# Designing a nanobody against an HTH crp-type protein

A histidine on a surface loop, flanked by glutamate and glutamine, marks this site on an HTH crp-type domain-containing protein from a Hadesarchaea archaeon. Structures and outcomes here are computed rather than measured, with every effect on binding judged from a predicted interface.

Target: MVQMLKKERVYRELVWLAERKPSVTQRELASACGVSLNLVNSVVRELKRIGAVAVRPMGLAILNPAKILYAWASQRHLEEDLSLRCAINLPVHEIEKNMPGEVVFTAFSGWRLRVGQAPFDYRTVYVYVRPQALPIVSRLFSTLPRARGEANVFVMAVEDPHLFHRSEHQLAPVGQIFVDIYALPTTPTTDGFLRDILEKNPHLRL

Starting nanobody: QVQLVESGGGLVQPGRSLRLSCAASGYTISNSVLAWYRQAPGKQRELVASILPGDITRYADSVKGRFTISRDNGKNTVYLQMNSLKPEDTAVYYCNVGLNKYWGQGTQVTVSS

Numbering is sequential along each chain. Replacements are always in the nanobody, whose binding loops are CDR1, CDR2 and CDR3.

## 1. Position 53

What does glycine do in place of Pro53, a CDR2 residue resting on the target's Leu113 and Gly116?

The design ranks better and becomes the running best. Gly53 makes a backbone-to-backbone hydrogen bond with the target's Leu113, plausibly because glycine is flexible and has the amide hydrogen that proline lacks.

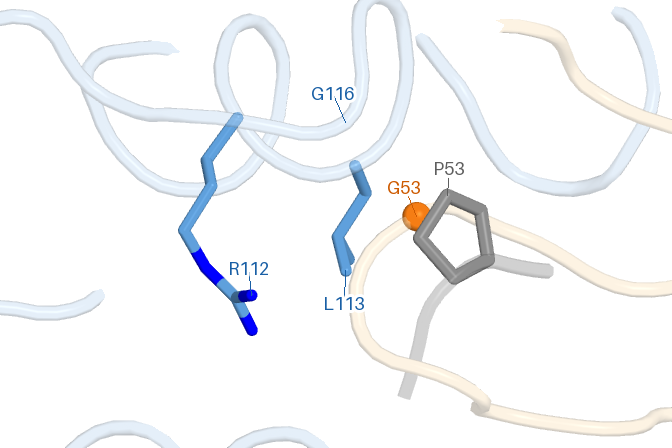
Glycine (orange) in place of Pro53 (gray), near the target's Arg112, Leu113 and Gly116 (blue). Dashes in these pictures mark polar contacts in a single prediction; a bond that most other predictions lack is treated as absent in the text.

## 2. Position 35

Ala35 in CDR1 only grazes the target's His169. What happens with proline in its place?

Predicted affinity decreases. Pro35 packs against the histidine, but hydrogen bonds from Tyr37 and Asn100 to the target's His169 and Glu168 disappear. Proline may distort its strand.

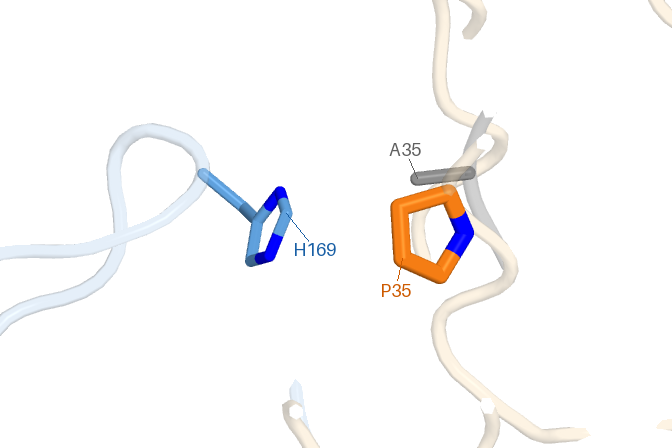
Proline in place of Ala35, beside the target's His169.

## 3. Position 33

How does tyrosine fare in place of Val33, which contacts the target's Arg114 and His169 from CDR1?

It ranks far worse. Tyr33 hydrogen-bonds to the histidine but loses the arginine, and framework Leu47 parts from the histidine. The ring may be too large here.

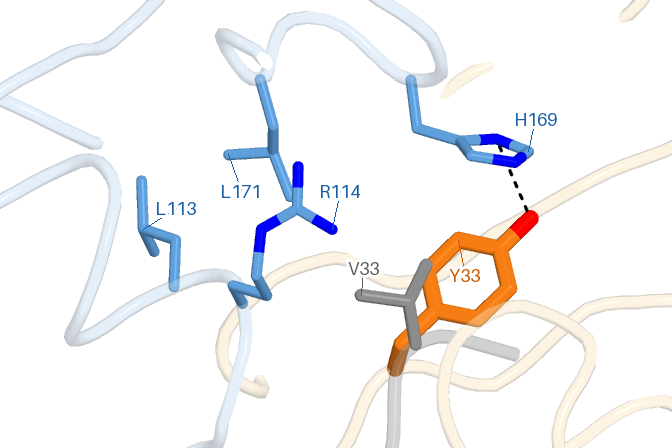
Tyrosine in place of Val33, with the target's Arg114 and His169.

## 4. Positions 29, 34 and 99

CDR1's Ile29 and Leu34 make no lasting contact, while CDR3's Leu99 touches the target's Arg114, His169 and Leu171. What follows from valine in place of each CDR1 residue and phenylalanine in place of Leu99?

Predicted affinity increases, and all three are carried forward. Phe99 keeps leucine's partners and adds the target's Glu168. Asn31 gains a backbone bond to the target's Gly116, although Tyr37 loses its hydrogen bond. The broader ring may fill the site better, but the valines could contribute indirectly.

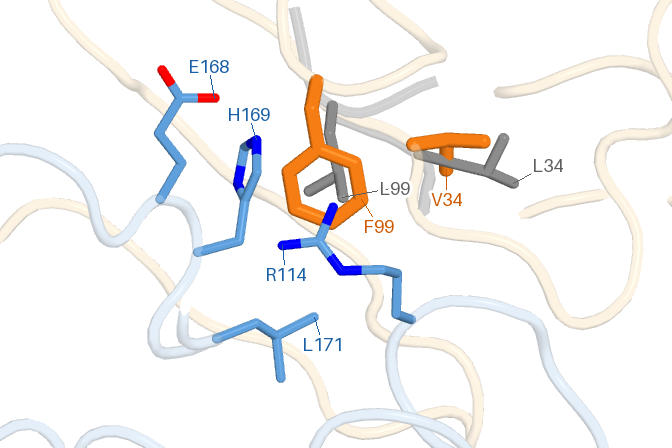
Phenylalanine and valine in place of Leu99 and Leu34, near the target's Arg114, Glu168, His169 and Leu171.

## 5. Positions 53, 54 and 99

Gly53 bonds to the target's Leu113, Gly54 brushes its Lys97 and Arg112, and Phe99 lies against its histidine loop. What if serine, asparagine and leucine take their respective places?

The design ranks far worse. The model finds no reliable binding arrangement, so contacts cannot identify the cause.

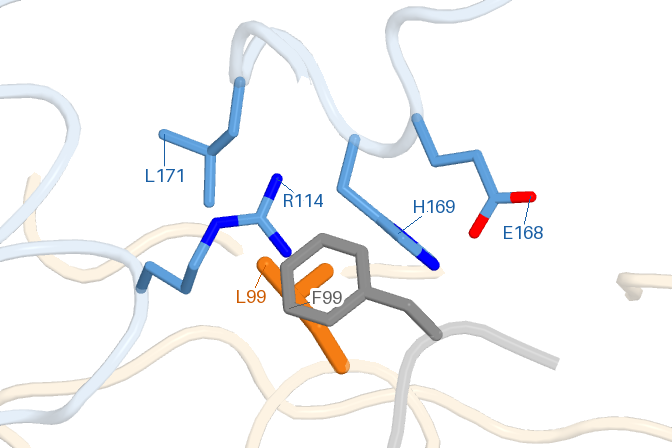
Leucine in place of Phe99, with the target's Arg114, His169 and Leu171.

## 6. Positions 33, 54 and 99

Val33 and Phe99 both touch the target's Arg114 and His169, while Gly54 makes only glancing contact. What about serine in place of Val33, alanine in place of Gly54 and histidine in place of Phe99?

Predicted affinity decreases sharply. Ser33 hydrogen-bonds to the target's His169 and His99 to its Arg114 backbone, while Asp55 pairs with its Lys97. Ala54 has no steady partner. These polar gains may not repay the packing that positions 33 and 99 lose on the target's histidine.

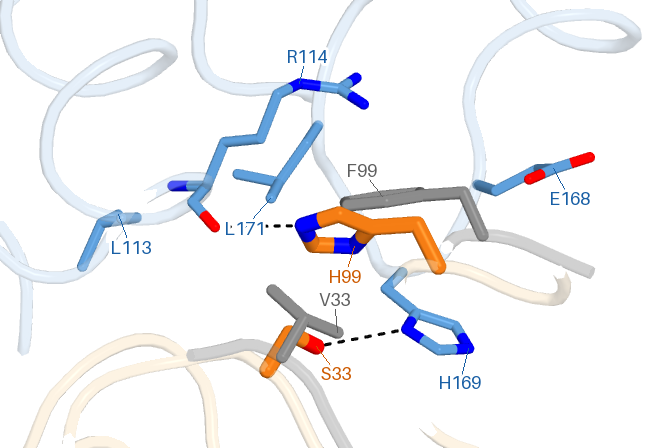
Histidine and serine in place of Phe99 and Val33, near the target's Arg114 and His169.

## 7. Position 31

CDR1's Asn31 packs against the target's Gly116 and bonds to it through the backbone. How does isoleucine do in its place?

The replacement is predicted to be harmful. The bond survives but the packing goes, and a branched, nonpolar side chain may suit this spot poorly.

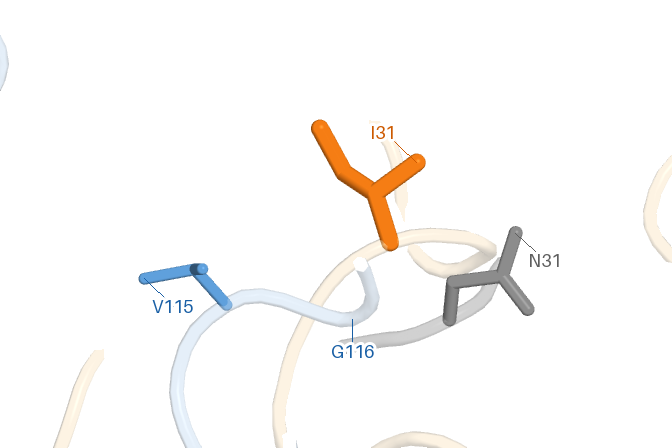
Isoleucine in place of Asn31, beside the target's Val115 and Gly116.

## 8. Positions 31 and 50

What comes of tyrosine in place of Asn31, against the target's Gly116, with arginine in place of CDR2's Ser50, which skims the target's His169?

The pair is predicted to destabilize the complex greatly. Tyr31 preserves the old contacts. Arg50 reaches the target's His169 and hydrogen-bonds to its Gln170, but Tyr37 leaves the histidine. Crowding is plausible, though either replacement could be responsible.

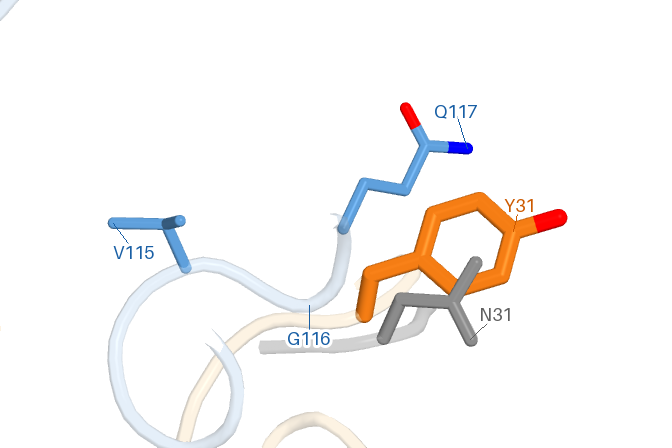
Tyrosine in place of Asn31, near the target's Val115, Gly116 and Gln117.

## 9. Position 54

Gly54 scarcely meets the target's Lys97 and Arg112. What does histidine do in its place?

It is predicted to be harmless but no improvement, so glycine stays. His54 packs on the target's Gly116 and hydrogen-bonds to its backbone, while Asn31 lets go of that residue. Despite other added contacts, the exchange seems to cancel out.

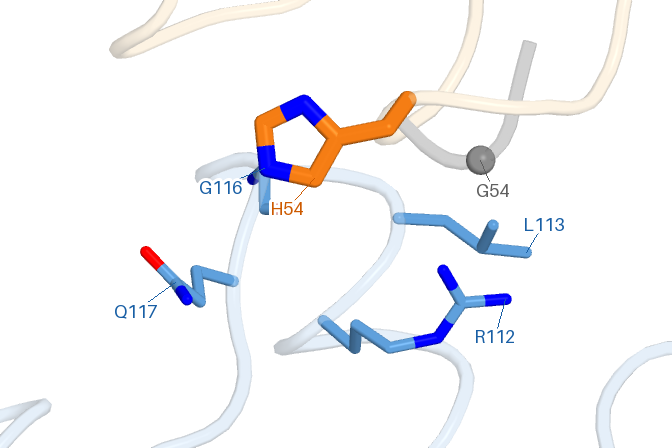
Histidine in place of Gly54, with the target's Arg112 and Gly116.

## 10. Positions 31, 53 and 100

Asn31, Gly53 and CDR3's Asn100 hydrogen-bond to the target's Gly116, Leu113 and Glu168, respectively. What happens with phenylalanine, asparagine and isoleucine in their places?

Predicted affinity decreases steeply, and no trustworthy pose emerges. Both designs that abandon Gly53 end this way, hinting that it matters, though neither isolates it.

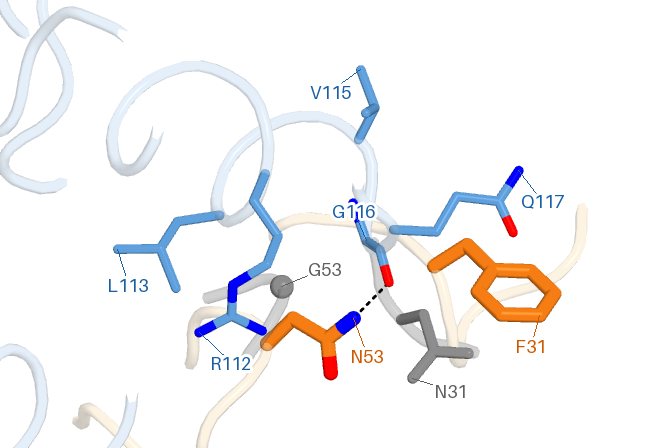
Asparagine and phenylalanine in place of Gly53 and Asn31, near the target's Leu113 and Gly116.

## 11. Position 52

How does phenylalanine compare in place of CDR2's Leu52, which sits against the target's His169 and Leu171?

It ranks far worse. Phe52 touches the target's Phe105, Leu113, His169 and Gln170 but loses Leu171. Despite its wider reach, the rigid ring probably fits less well.

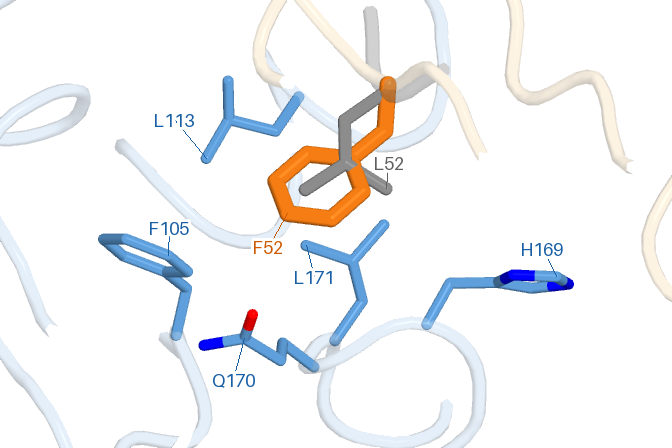
Phenylalanine in place of Leu52, among the target's Phe105, Leu113, His169 and Leu171.

## 12. Positions 31 and 100

What results from serine in place of Asn31 and aspartate in place of Asn100, which bond to the target's Gly116 and Glu168, respectively?

The pair is predicted to stabilize the complex and joins the running best. Asp100 forms a salt bridge with the target's Arg20, and Lys101 forms another with its Glu19. Tyr37 regains its bond to the target's His169, while Ser31 only brushes the target. Complementary charges are the likely benefit, though serine may share the credit.

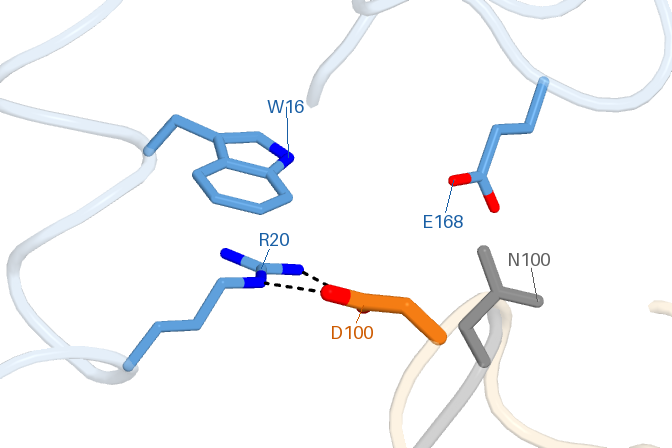
Aspartate in place of Asn100, near the target's Arg20 and Glu168.

## 13. Positions 31, 50 and 99

Ser31 lightly touches the target's Arg114 and Val115, Ser50 grazes its His169, and Phe99 packs on its Arg114, Glu168, His169 and Leu171. How do leucine, isoleucine and lysine fare in their respective places?

Together they are predicted to be very harmful. Leu31 finds no steady partner, and Lys99 retains only the glutamate. Ile50 meets the histidine, but Leu47's contact and Tyr37's bond there vanish. Lysine probably substitutes poorly for a ring beside the target's positive Arg114.

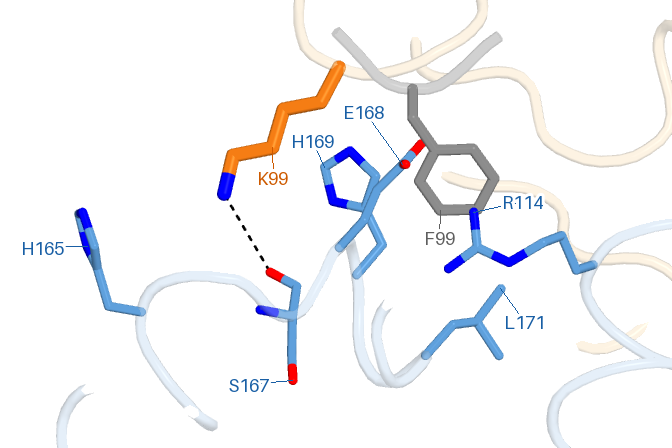
Lysine in place of Phe99, with the target's Arg114, Glu168 and His169.

## 14. Positions 99 and 100

What happens with serine in place of Phe99, against the target's histidine loop, and asparagine in place of Asp100, paired with the target's Arg20?

Predicted affinity decreases greatly. Both newcomers hydrogen-bond to the target's Glu168, which apparently cannot compensate for losing the ring's packing and the salt bridge.

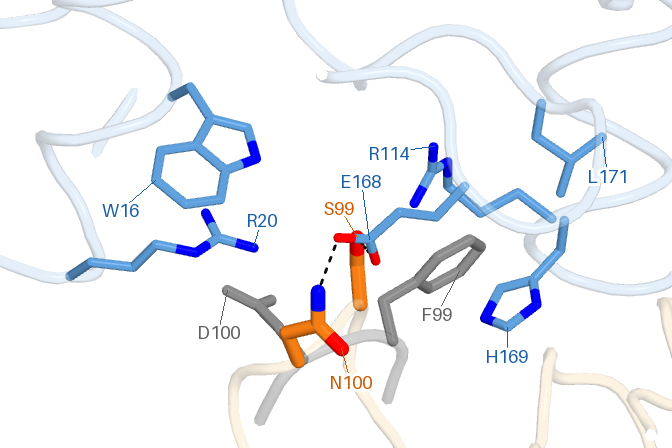
Serine and asparagine in place of Phe99 and Asp100, near the target's Arg20, Glu168 and His169.

## 15. Positions 31, 99 and 100

Ser31 skims the target's Val115, Phe99 covers its histidine loop, and Asp100 pairs with its Arg20. What if the original asparagine, leucine and asparagine return?

The design ranks worse. Asn31 recovers its backbone bond, but Leu99 misses the target's Glu168 and Leu171, and both CDR3 salt bridges disappear. Those losses probably outweigh the gain.

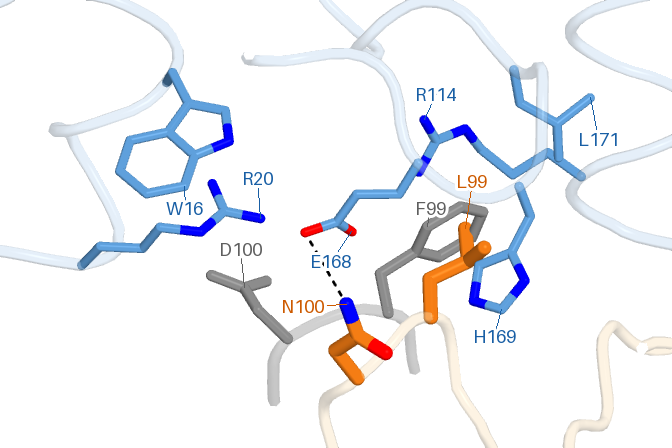
Leucine and asparagine in place of Phe99 and Asp100, with the target's Arg20, Glu168 and Leu171.

## 16. Position 52

Leu52 now touches only the target's Leu171. How does phenylalanine do in its place in this setting?

Again it ranks far worse. Phe52 keeps that contact and adds the target's Leu113, but Gly53 loses its backbone bond. Both trials of this replacement suggest the ring is too bulky.

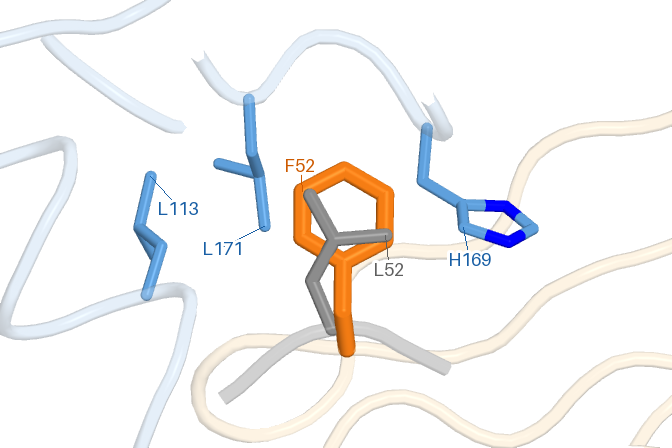
Phenylalanine in place of Leu52, near the target's Leu113 and Leu171.

## What this target wants

The best design, from trial 12, carries Val29, Ser31, Val34, Gly53, Phe99 and Asp100. It ranks far better than the start, with a confidently predicted interface.

Final nanobody: QVQLVESGGGLVQPGRSLRLSCAASGYTVSSSVVAWYRQAPGKQRELVASILGGDITRYADSVKGRFTISRDNGKNTVYLQMNSLKPEDTAVYYCNVGFDKYWGQGTQVTVSS

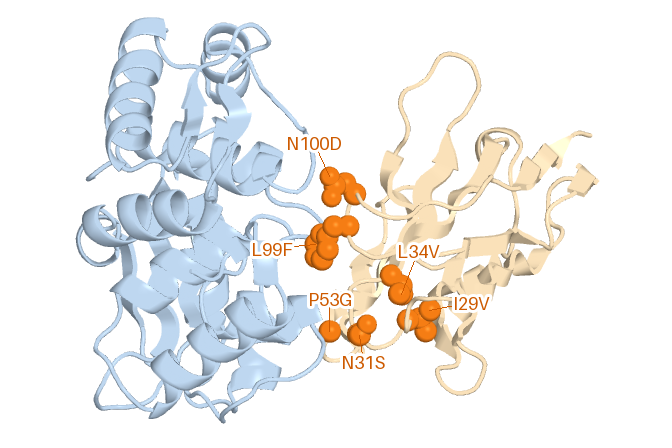
The final complex, with the target pale blue, the nanobody pale orange and changed side chains as orange spheres.

The predictions favor surrounding the target's His169 with compact Val33, framework Tyr37 and Leu47, and aromatic Phe99. In CDR2, they favor leucine at 52 against the target's Leu171 and glycine at 53 for the backbone bond to its Leu113. Ile56 and Arg58, never varied, contact the target around Lys97 and Gln170, respectively. Negative Asp100 and positive Lys101 complement the target's Arg20 and Glu19.

The predictions disfavor proline at 35, isoleucine at 31, tyrosine at 33 and phenylalanine at 52. Larger residues at 50 and polar ones at 99 also fare badly, though only tested alongside other replacements. An extra hydrogen bond seldom appears worth disturbing the packing around the target's histidine.